Engineer: The target is a GFA family protein from Pseudomonadota: MTAAETTPTFEGGCLCGAVRYRFDGLPLSSSNCFCRSCRLASGATPVGWVVVARQHFRWLQGAPALFNSSPGVTRGFCARCGSPLSYQHADSPGEIELTTGTLDEPDRCPPTREIFHADRVAWAPSDAQLPHHAHGSSEPPLPG

The starting antibody Fv, numbered sequentially along each chain, is: VH: QVQLQESGPGLVAPSQSLSITCTVSGFKLKFSIINWVRQPPGKGLEWLGMIDAVGSADYNSALKSRLSISKDNSKSQVFLKMNSLHTDDTARYYCARSYYDGLLYWGQGTTLTVSS VL: DIVLTQSPASLSASVGETVTITCRASGNIDSKLAWYQQKQGKSPQLLVYSASELVDGVPSRFSGSGSGTQYSLKINSLQPEDFGSYYCQHSYRPPSTFGGGTKLEIK

The predicted pose of the binder on its target:
């Protein structure tokens, strides 16, 4: 933002178009996650996530199917095409995470860190320019 | 605002082919699901098929061998083609945009008459 | 294919009455059901989606209900503008199908 101030908007959705979402304002954070649960839920490693405040988020079209993958964790996906879309913690009720790959313009939300690096599949590429967290982002990054 | 508008030939002879174009505006076709529905005079609604955001189509089972749905995102157009027309294909043809499990936005429809 | 059977096929009612139209599916459609109103010479208008969710701007006298294979549209306090044809549609799995319709006539 330079001379004129506007709140940026972001939209995204699943492969088939049945589920669409929007959020206003920059994400609170952006990470690439290497954990086993994300890998199995999506069939990809890593999985990119943007964290947004629930008050700035809404579903525009359809609603995801929901799966409780572990205590307090709800994962949303498109029931028609399977696209993994969202992640919510019971411990963080004011936040929702969206898969970066389902944004309409994913280049606008590049990851700024890698999390659960301790779980990384050995052949999966890693970005040496980013901080690497062995587990969650609340832990210090790994040296180096 | 969201608009859909069908255009077609109006009158076609039996055994010929139908091509109807749905031109859309006010939304991005490449992220949308578009349906085709027809209604014979004095009769109910019949779902013909749909095309999803990536261009994959589903069709009415009874008509599948005669139907083809395609689109051109850059022109904001969806196309319905139907071969081997019968007089029973006389109907008003609509395109409509999906909203959840319903069709919220409809075109005005275009009438096709199949007659000698 | 899942077949939707609407009943009644036609219905006459007076202004102020409450009417109920039913839609029975030949198999479970998991509440993936929509209701439409169509006035003569006009395009259909969506009233209800997901069995019970009312479209913004549709009067609150309309309500949808049901689950599994049995669904209903209820119109409380019928108004003169409510006459026309009503259709249900499922979008549970391809192909999507419509019910046969219900013609509502106002006395």
């Amino acid at each position: 933002m330079t001379a004129a101030e506007t709140t940026p908007t972001f939209e995204g959705g699943c492969l088939c178009g049945a589920v669409r979402y929007r959020f206003d304002g920059l994400p609170l954070s952006s990470s690439n996650c290497f954990c086993r649960s994300c890998r199995l839920a999506s069939g990809a490693t890593p999985v990119g996530w943007v964290v947004v405040a629930r008050q700035h988020f809404r579903w525009l079209q359809g609603a995801p199917a929901l799966f409780n993958s572990s205590p307090g964790v709800t994962r949303g996906f498109c029931a028609r095409c399977g696209s993994p879309l969202s992640y919510q913690h019971a411990d963080s009720p004011g936040e929702i995470e969206l898969t970066t790959g389902t944004l309409d313009e994913p280049d606008r939300c590049p990851p700024t860190r890698e999390i659960f690096h301790a779980d990384r599949v050995a052949w999966a590429p890693s970005d040496a320019q980013l901080p690497h967290h062995a587990h969650g982002s609340s832990e210090p990054p790994l040296p180096g | 605002q969201v608009q859909l508008q069908e255009s077609g030939p109006g009158l076609v002879a039996p055994s010929q082919s139908l091509s109807i174009t749905c031109t859309v505006s006010g939304f991005k076709l490449k992220f949308s699901i578009i349906n085709w529905v027809r209604q014979p005079p004095g009769k109910g609604l019949e779902w013909l098929g749909m095309i999803d955001a990536v261009g994959s189509a589903d069709y009415n089972s009874a008509l599948k061998s005669r139907l083809s749905i395609s689109k051109d995102n850059s022109k904001s157009q969806v196309f319905l083609k139907m071969n081997s027309l019968h007089t029973d294909d006389t109907a008003r043809y609509y395109c409509a945009r999906s909203y959840y499990d319903g069709l919220l936005y409809w075109g005005q429809g275009t009438t096709l008459t199949v007659s000698s | 294919d899942i077949v939707l059977t609407q009943s009644p096929a036609s219905l006459s009612a007076s202004v102020g009455e409450t009417v109920t139209i039913t839609c029975r599916a030949s198999g479970n459609i998991d509440s993936k059901l929509a209701w439409y109103q169509q006035k003569q010479g006009k395009s259909p208008q969506l009233l209800v989606y997901s069995a019970s969710e009312l479209v913004d701007g549709v009067p609150s006298r309309f309500s949808g209900s049901g689950s599994g294979t049995q669904y209903s549209l209820k119109i409380n306090s019928l108004q003169p503008e409510d006459f026309g044809s009503y259709y249900c549609q499922h979008s549970y799995r391809p192909p999507s199908t419509f019910g046969g319709g219900t013609k509502l006539e106002i006395k």

Analyst: All structures and outcomes here are computed predictions, not measurements.

Engineer: What does heavy Ile33His/Val54Trp do?

Analyst: It is predicted to bind worse. Heavy Ile33 originally rests against target Gly17 and Ala18, and heavy Val54 against target Leu15. The variant has no reliable placement; bulkier rings may fit this target loop poorly.

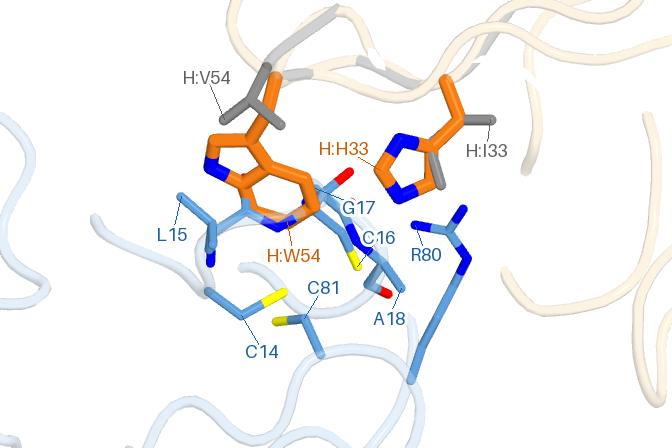
Heavy Ile33His/Val54Trp is shown near target Leu15, Gly17 and Ala18, with old side chains gray, new ones orange and target residues blue. The close-ups each come from a single predicted structure, whose polar contacts are dashed; the text goes by what most predictions agree on, which may be fewer bonds.

Engineer: And heavy Ser98Leu/Tyr100Thr, in CDR-H3?

Analyst: That pair is predicted to be deleterious. Heavy Ser98 only grazes target Gln61, while heavy Tyr100 lies against target Gln61 and Gly62. Losing the ring may remove useful packing, but the new contacts are too uncertain to tell.

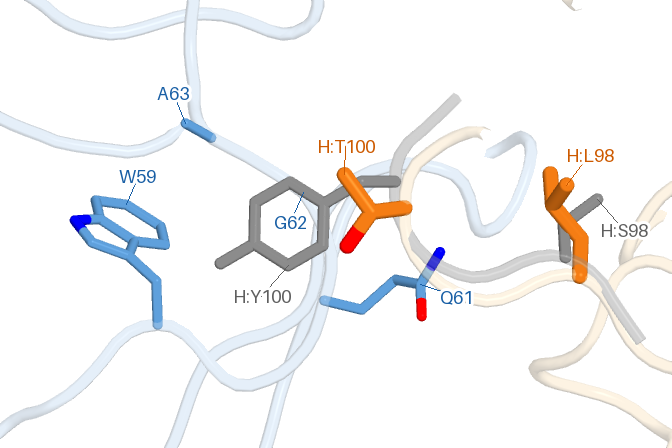
Heavy Ser98Leu/Tyr100Thr appears with target Gln61 and Gly62.

Engineer: What about heavy Ser98Arg alone?

Analyst: It is predicted to bind worse. A faint contact with target Gln61 gives way to an uncertain complex, suggesting that a long, charged side chain is unsuitable here.

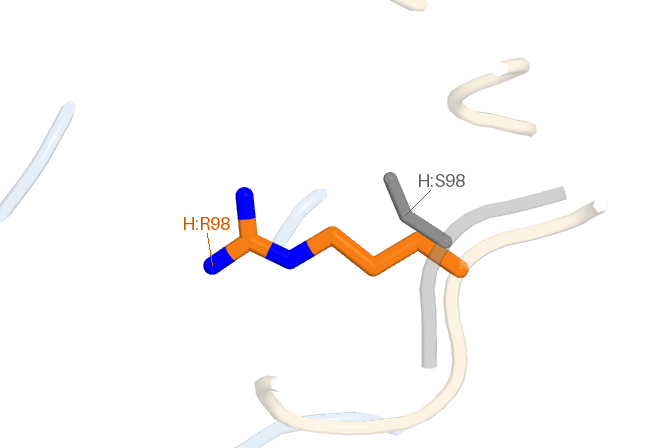
Heavy Ser98Arg is shown with no target residue close enough to draw.

Engineer: How does heavy Phe31Thr/Tyr99Ile fare?

Analyst: This variant is predicted to bind worse. Heavy Phe31, in CDR-H1, leans on target Arg20 and Asp104, and heavy Tyr99 brushes target Leu60 and Gln61. Without the two rings, no dependable pose emerges; either loss could matter.

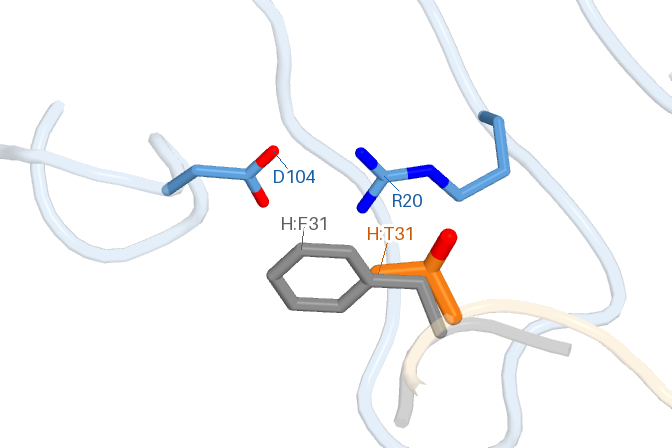
Heavy Phe31Thr is drawn beside target Arg20 and Asp104.

Engineer: And heavy Ser98Leu/Tyr99Met?

Analyst: It is predicted to bind better and becomes the working design. Heavy Leu98 packs against target Gln61, plausibly through its longer nonpolar reach, while heavy Met99 just grazes that residue. Heavy Tyr100 trades its earlier contacts for packing and a backbone-to-backbone hydrogen bond with target Leu60. Heavy Asp101 gains a hydrogen bond to the backbone of target Gly62, though heavy Phe31 loses target Arg20. Neither replacement can be credited alone.

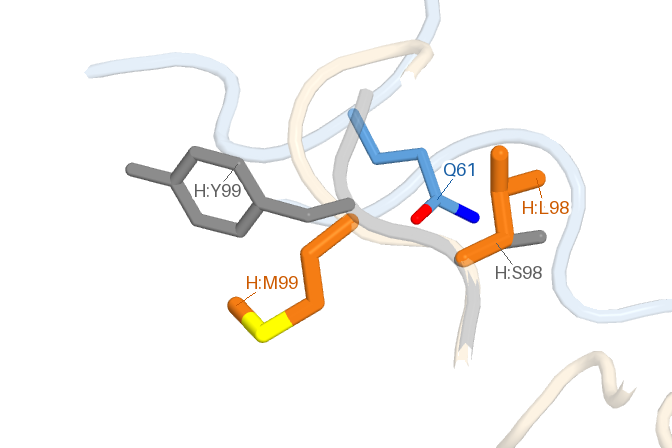
Heavy Ser98Leu/Tyr99Met is shown with target Gln61.

Engineer: What does heavy Asp101Asn do?

Analyst: The replacement is predicted to be beneficial and joins the working design. Heavy Asn101 keeps the bond to target Gly62 and adds backbone and side-chain hydrogen bonds to target Gln61. Unlike a carboxylate, its amide both donates and accepts, which probably suits glutamine. Heavy Met99 also settles against target Leu60, and the heavy Tyr100 backbone bonds to target Gln61.

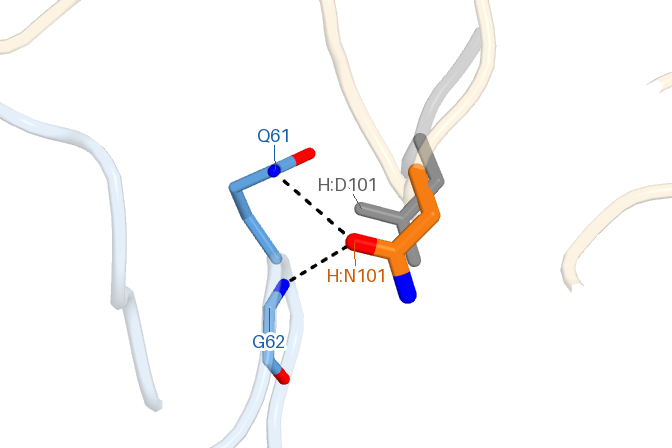
Heavy Asp101Asn appears beside target Gln61 and Gly62.

Engineer: What about heavy Ile33Ala/Tyr100Glu?

Analyst: It is predicted to bind far worse, with no trustworthy placement. In the working design, heavy Ile33 contacts target Gly17, and heavy Tyr100 packs against target Leu60 besides making backbone bonds. Both replacements shed nonpolar surface, which may explain the drop.

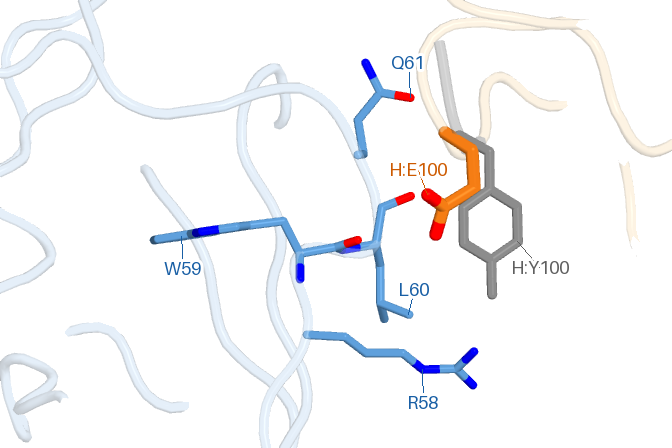
Heavy Tyr100Glu is drawn with target Arg58 through Gln61.

Engineer: And heavy Ile33Ala/Tyr100Asn?

Analyst: This too is predicted to bind far worse, leaving those same contacts unresolved. Asparagine is uncharged, so charge alone cannot explain both results. The shared alanine or the missing ring could.

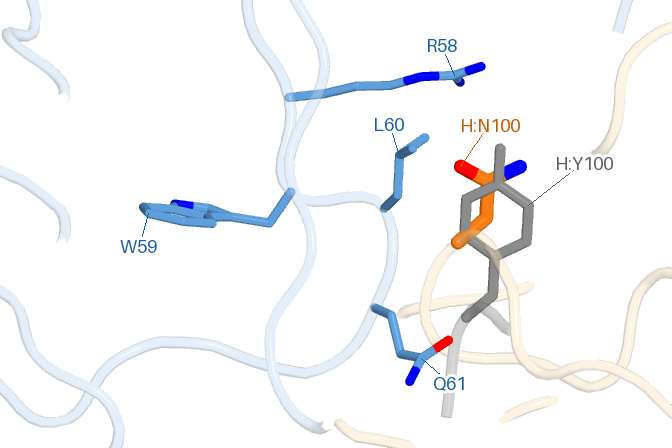
Heavy Tyr100Asn is drawn with target Arg58 through Gln61.

Engineer: How about heavy Asp58Ser, in CDR-H2?

Analyst: It is predicted to be about neutral and is not kept. The salt bridge to target Arg80 disappears, and serine finds no lasting partner, while the heavy Met99 backbone gains a bond to target Gln61. That bridge seems dispensable.

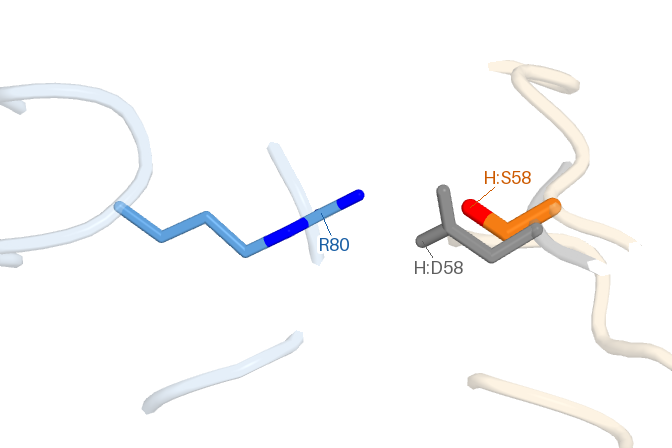
Heavy Asp58Ser is shown with target Arg80.

Engineer: And heavy Asp52Tyr, in the same loop?

Analyst: That is predicted to be strongly deleterious. Heavy Asp52 nestles against target Cys16 and Arg80, forming a salt bridge with the latter. Tyrosine yields no reliable pose, perhaps because it removes the charge, adds bulk, or both.

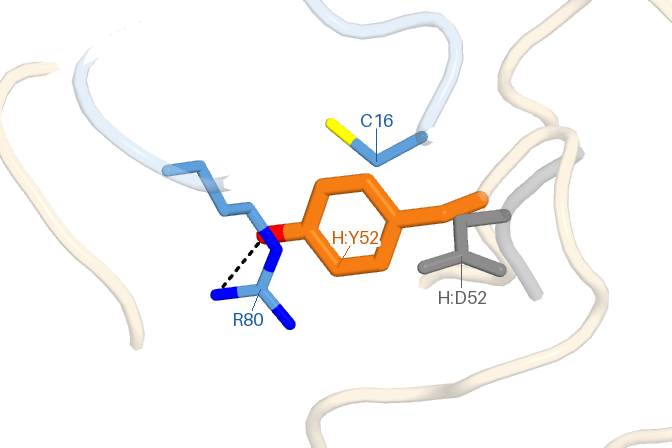
Heavy Asp52Tyr appears with target Cys16 and Arg80.

Engineer: What does heavy Ala53Leu/Tyr100Trp do?

Analyst: The variant is predicted to bind far worse. Heavy Ala53 and Tyr100 pack and pair backbones with target Cys16 and Leu60, respectively. Larger side chains might obstruct such close approaches, although the new arrangement is uncertain.

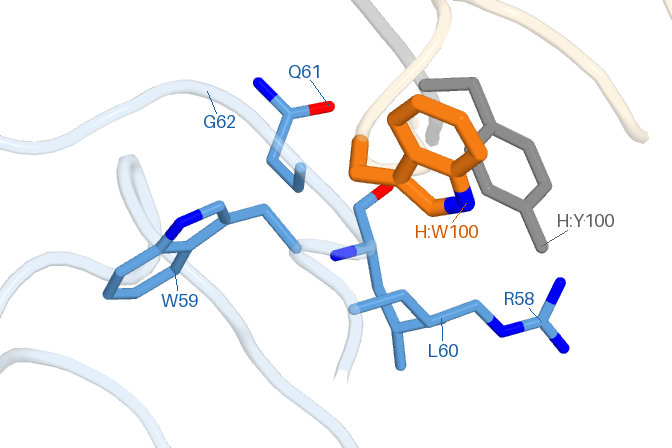
Heavy Tyr100Trp is shown alongside target Arg58 through Gly62.

Engineer: What about heavy Asn101Thr?

Analyst: It is predicted to be strongly deleterious. The hydrogen bonds to target Gln61 and Gly62 give way to an unresolved interface. Threonine branches close to the backbone and lacks the amide, so it probably cannot reproduce that geometry.

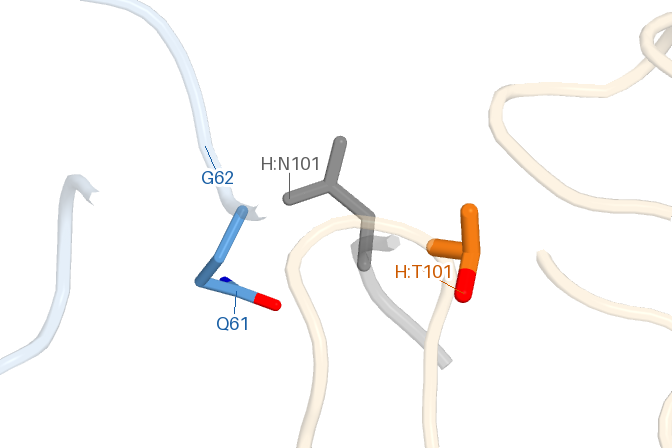
Heavy Asn101Thr appears beside target Gln61 and Gly62.

Engineer: And heavy Leu104Gly/light Pro94Tyr?

Analyst: The pair is predicted to bind better and becomes the working design. Heavy position 104 has no persistent target contact before or after. Light Tyr94, in CDR-L3, skims target Arg80, whereas proline had no stable partner. Heavy Tyr100 loses its packing on target Leu60, and heavy Tyr100 and Asn101 each lose a bond to target Gln61. These contacts do not explain the gain.

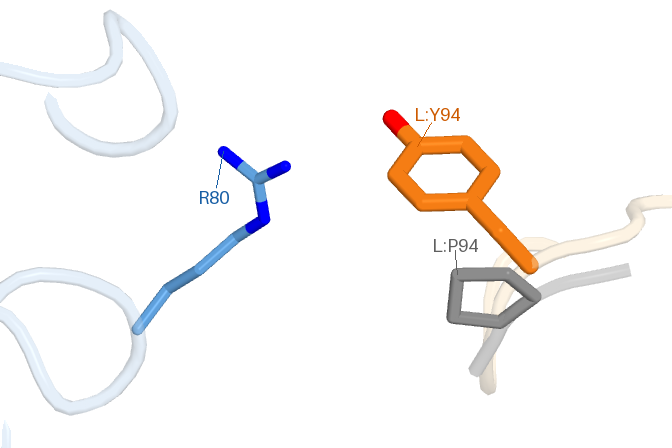
Light Pro94Tyr is shown with target Arg80.

Engineer: How does heavy Leu98Arg/Tyr100Phe fare?

Analyst: It is predicted to bind far worse. Neither the packing of heavy Leu98 on target Gln61 nor the backbone bond from heavy Tyr100 to target Leu60 has a dependable counterpart. Arginine is suspect given its earlier result, but the lost hydroxyl may contribute.

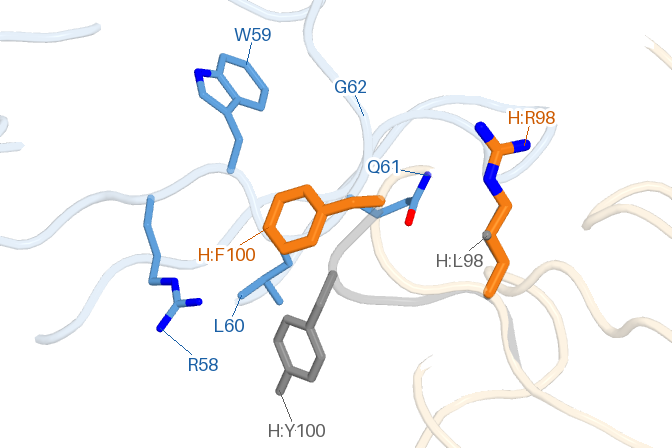
Heavy Leu98Arg/Tyr100Phe is drawn with target Arg58 through Gly62.

Engineer: And heavy Phe31Glu/Leu98Asn?

Analyst: Together they are predicted to be strongly deleterious, leaving no clear pose. In the working design, heavy Phe31 again touches both target Arg20 and Asp104, and heavy Leu98 meets target Gln61. Polar replacements may supply that packing poorly, even against polar partners.

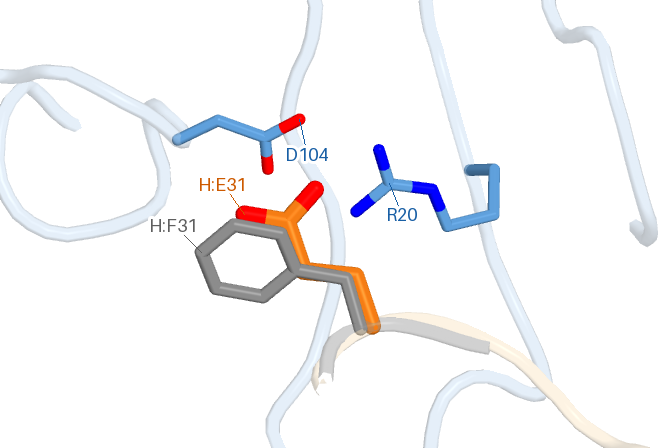
Heavy Phe31Glu appears with target Arg20 and Asp104.

Engineer: What about heavy Leu98Ala/Tyr100Trp?

Analyst: This variant is predicted to bind worse. Heavy Ala98 scarcely reaches target Gln61. Heavy Trp100 keeps the backbone bond with target Leu60, packs against it and adds a backbone bond to target Gln61. The lost leucine packing may outweigh these additions. Since tryptophan can be accommodated here, heavy Ala53Leu looks more suspect in the earlier pairing.

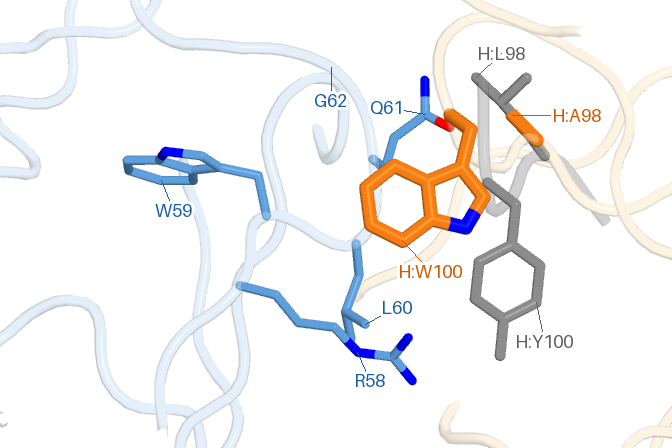
Heavy Leu98Ala/Tyr100Trp is shown alongside target Arg58 through Gly62.

Engineer: And heavy Phe31Leu/Met99Thr?

Analyst: It is predicted to bind far worse and cannot be placed reliably. Heavy Phe31 covers target Arg20 and Asp104, and heavy Met99 reaches target Leu60. Smaller side chains may fall short at either site.

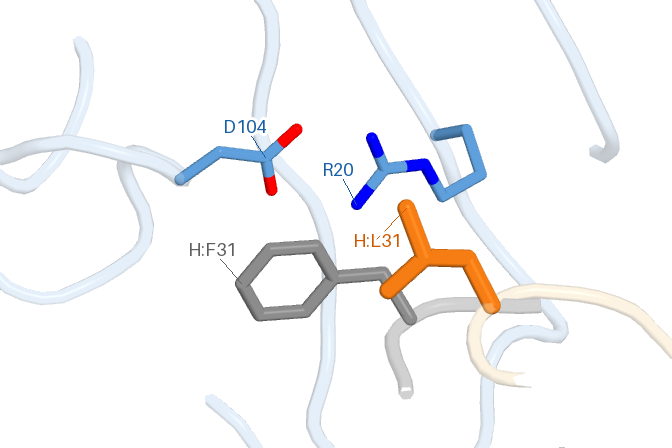
Heavy Phe31Leu is drawn beside target Arg20 and Asp104.

Engineer: Which design is best overall?

Analyst: The one carrying heavy Ser98Leu/Tyr99Met/Asp101Asn/Leu104Gly and light Pro94Tyr. It is predicted to bind far better than the start, with moderate confidence in its interface: VH: QVQLQESGPGLVAPSQSLSITCTVSGFKLKFSIINWVRQPPGKGLEWLGMIDAVGSADYNSALKSRLSISKDNSKSQVFLKMNSLHTDDTARYYCARLMYNGLGYWGQGTTLTVSS VL: DIVLTQSPASLSASVGETVTITCRASGNIDSKLAWYQQKQGKSPQLLVYSASELVDGVPSRFSGSGSGTQYSLKINSLQPEDFGSYYCQHSYRYPSTFGGGTKLEIK

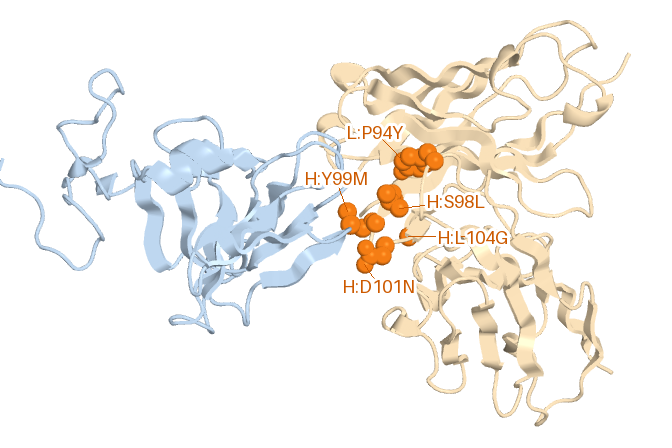
The whole final complex shows the target in pale blue and the binder in pale orange, with side chains that differ from the start as orange spheres.

Engineer: What does this target want from a binder?

Analyst: The predictions favor a CDR-H3 fitted along target Leu60 through Gly62. That means nonpolar leucine and methionine at heavy 98 and 99, backbone pairing from heavy Tyr100, and an amide at heavy 101, the only gain traced to a single replacement.

They also favor keeping heavy Ile33, Ala53 and Val54 as modest nonpolar partners for target Leu15 through Ala18, aromatic heavy Phe31 against target Arg20 and Asp104, and acidic heavy Asp52 against target Arg80. Heavy Asp58 appears optional.

The clearest things to avoid are tyrosine at heavy 52, arginine at heavy 98 and threonine at heavy 101. Removing the rings at heavy 31 or 100, replacing heavy Ile33, or enlarging heavy 53 or 54 also looks unfavorable, though that evidence comes only from paired replacements.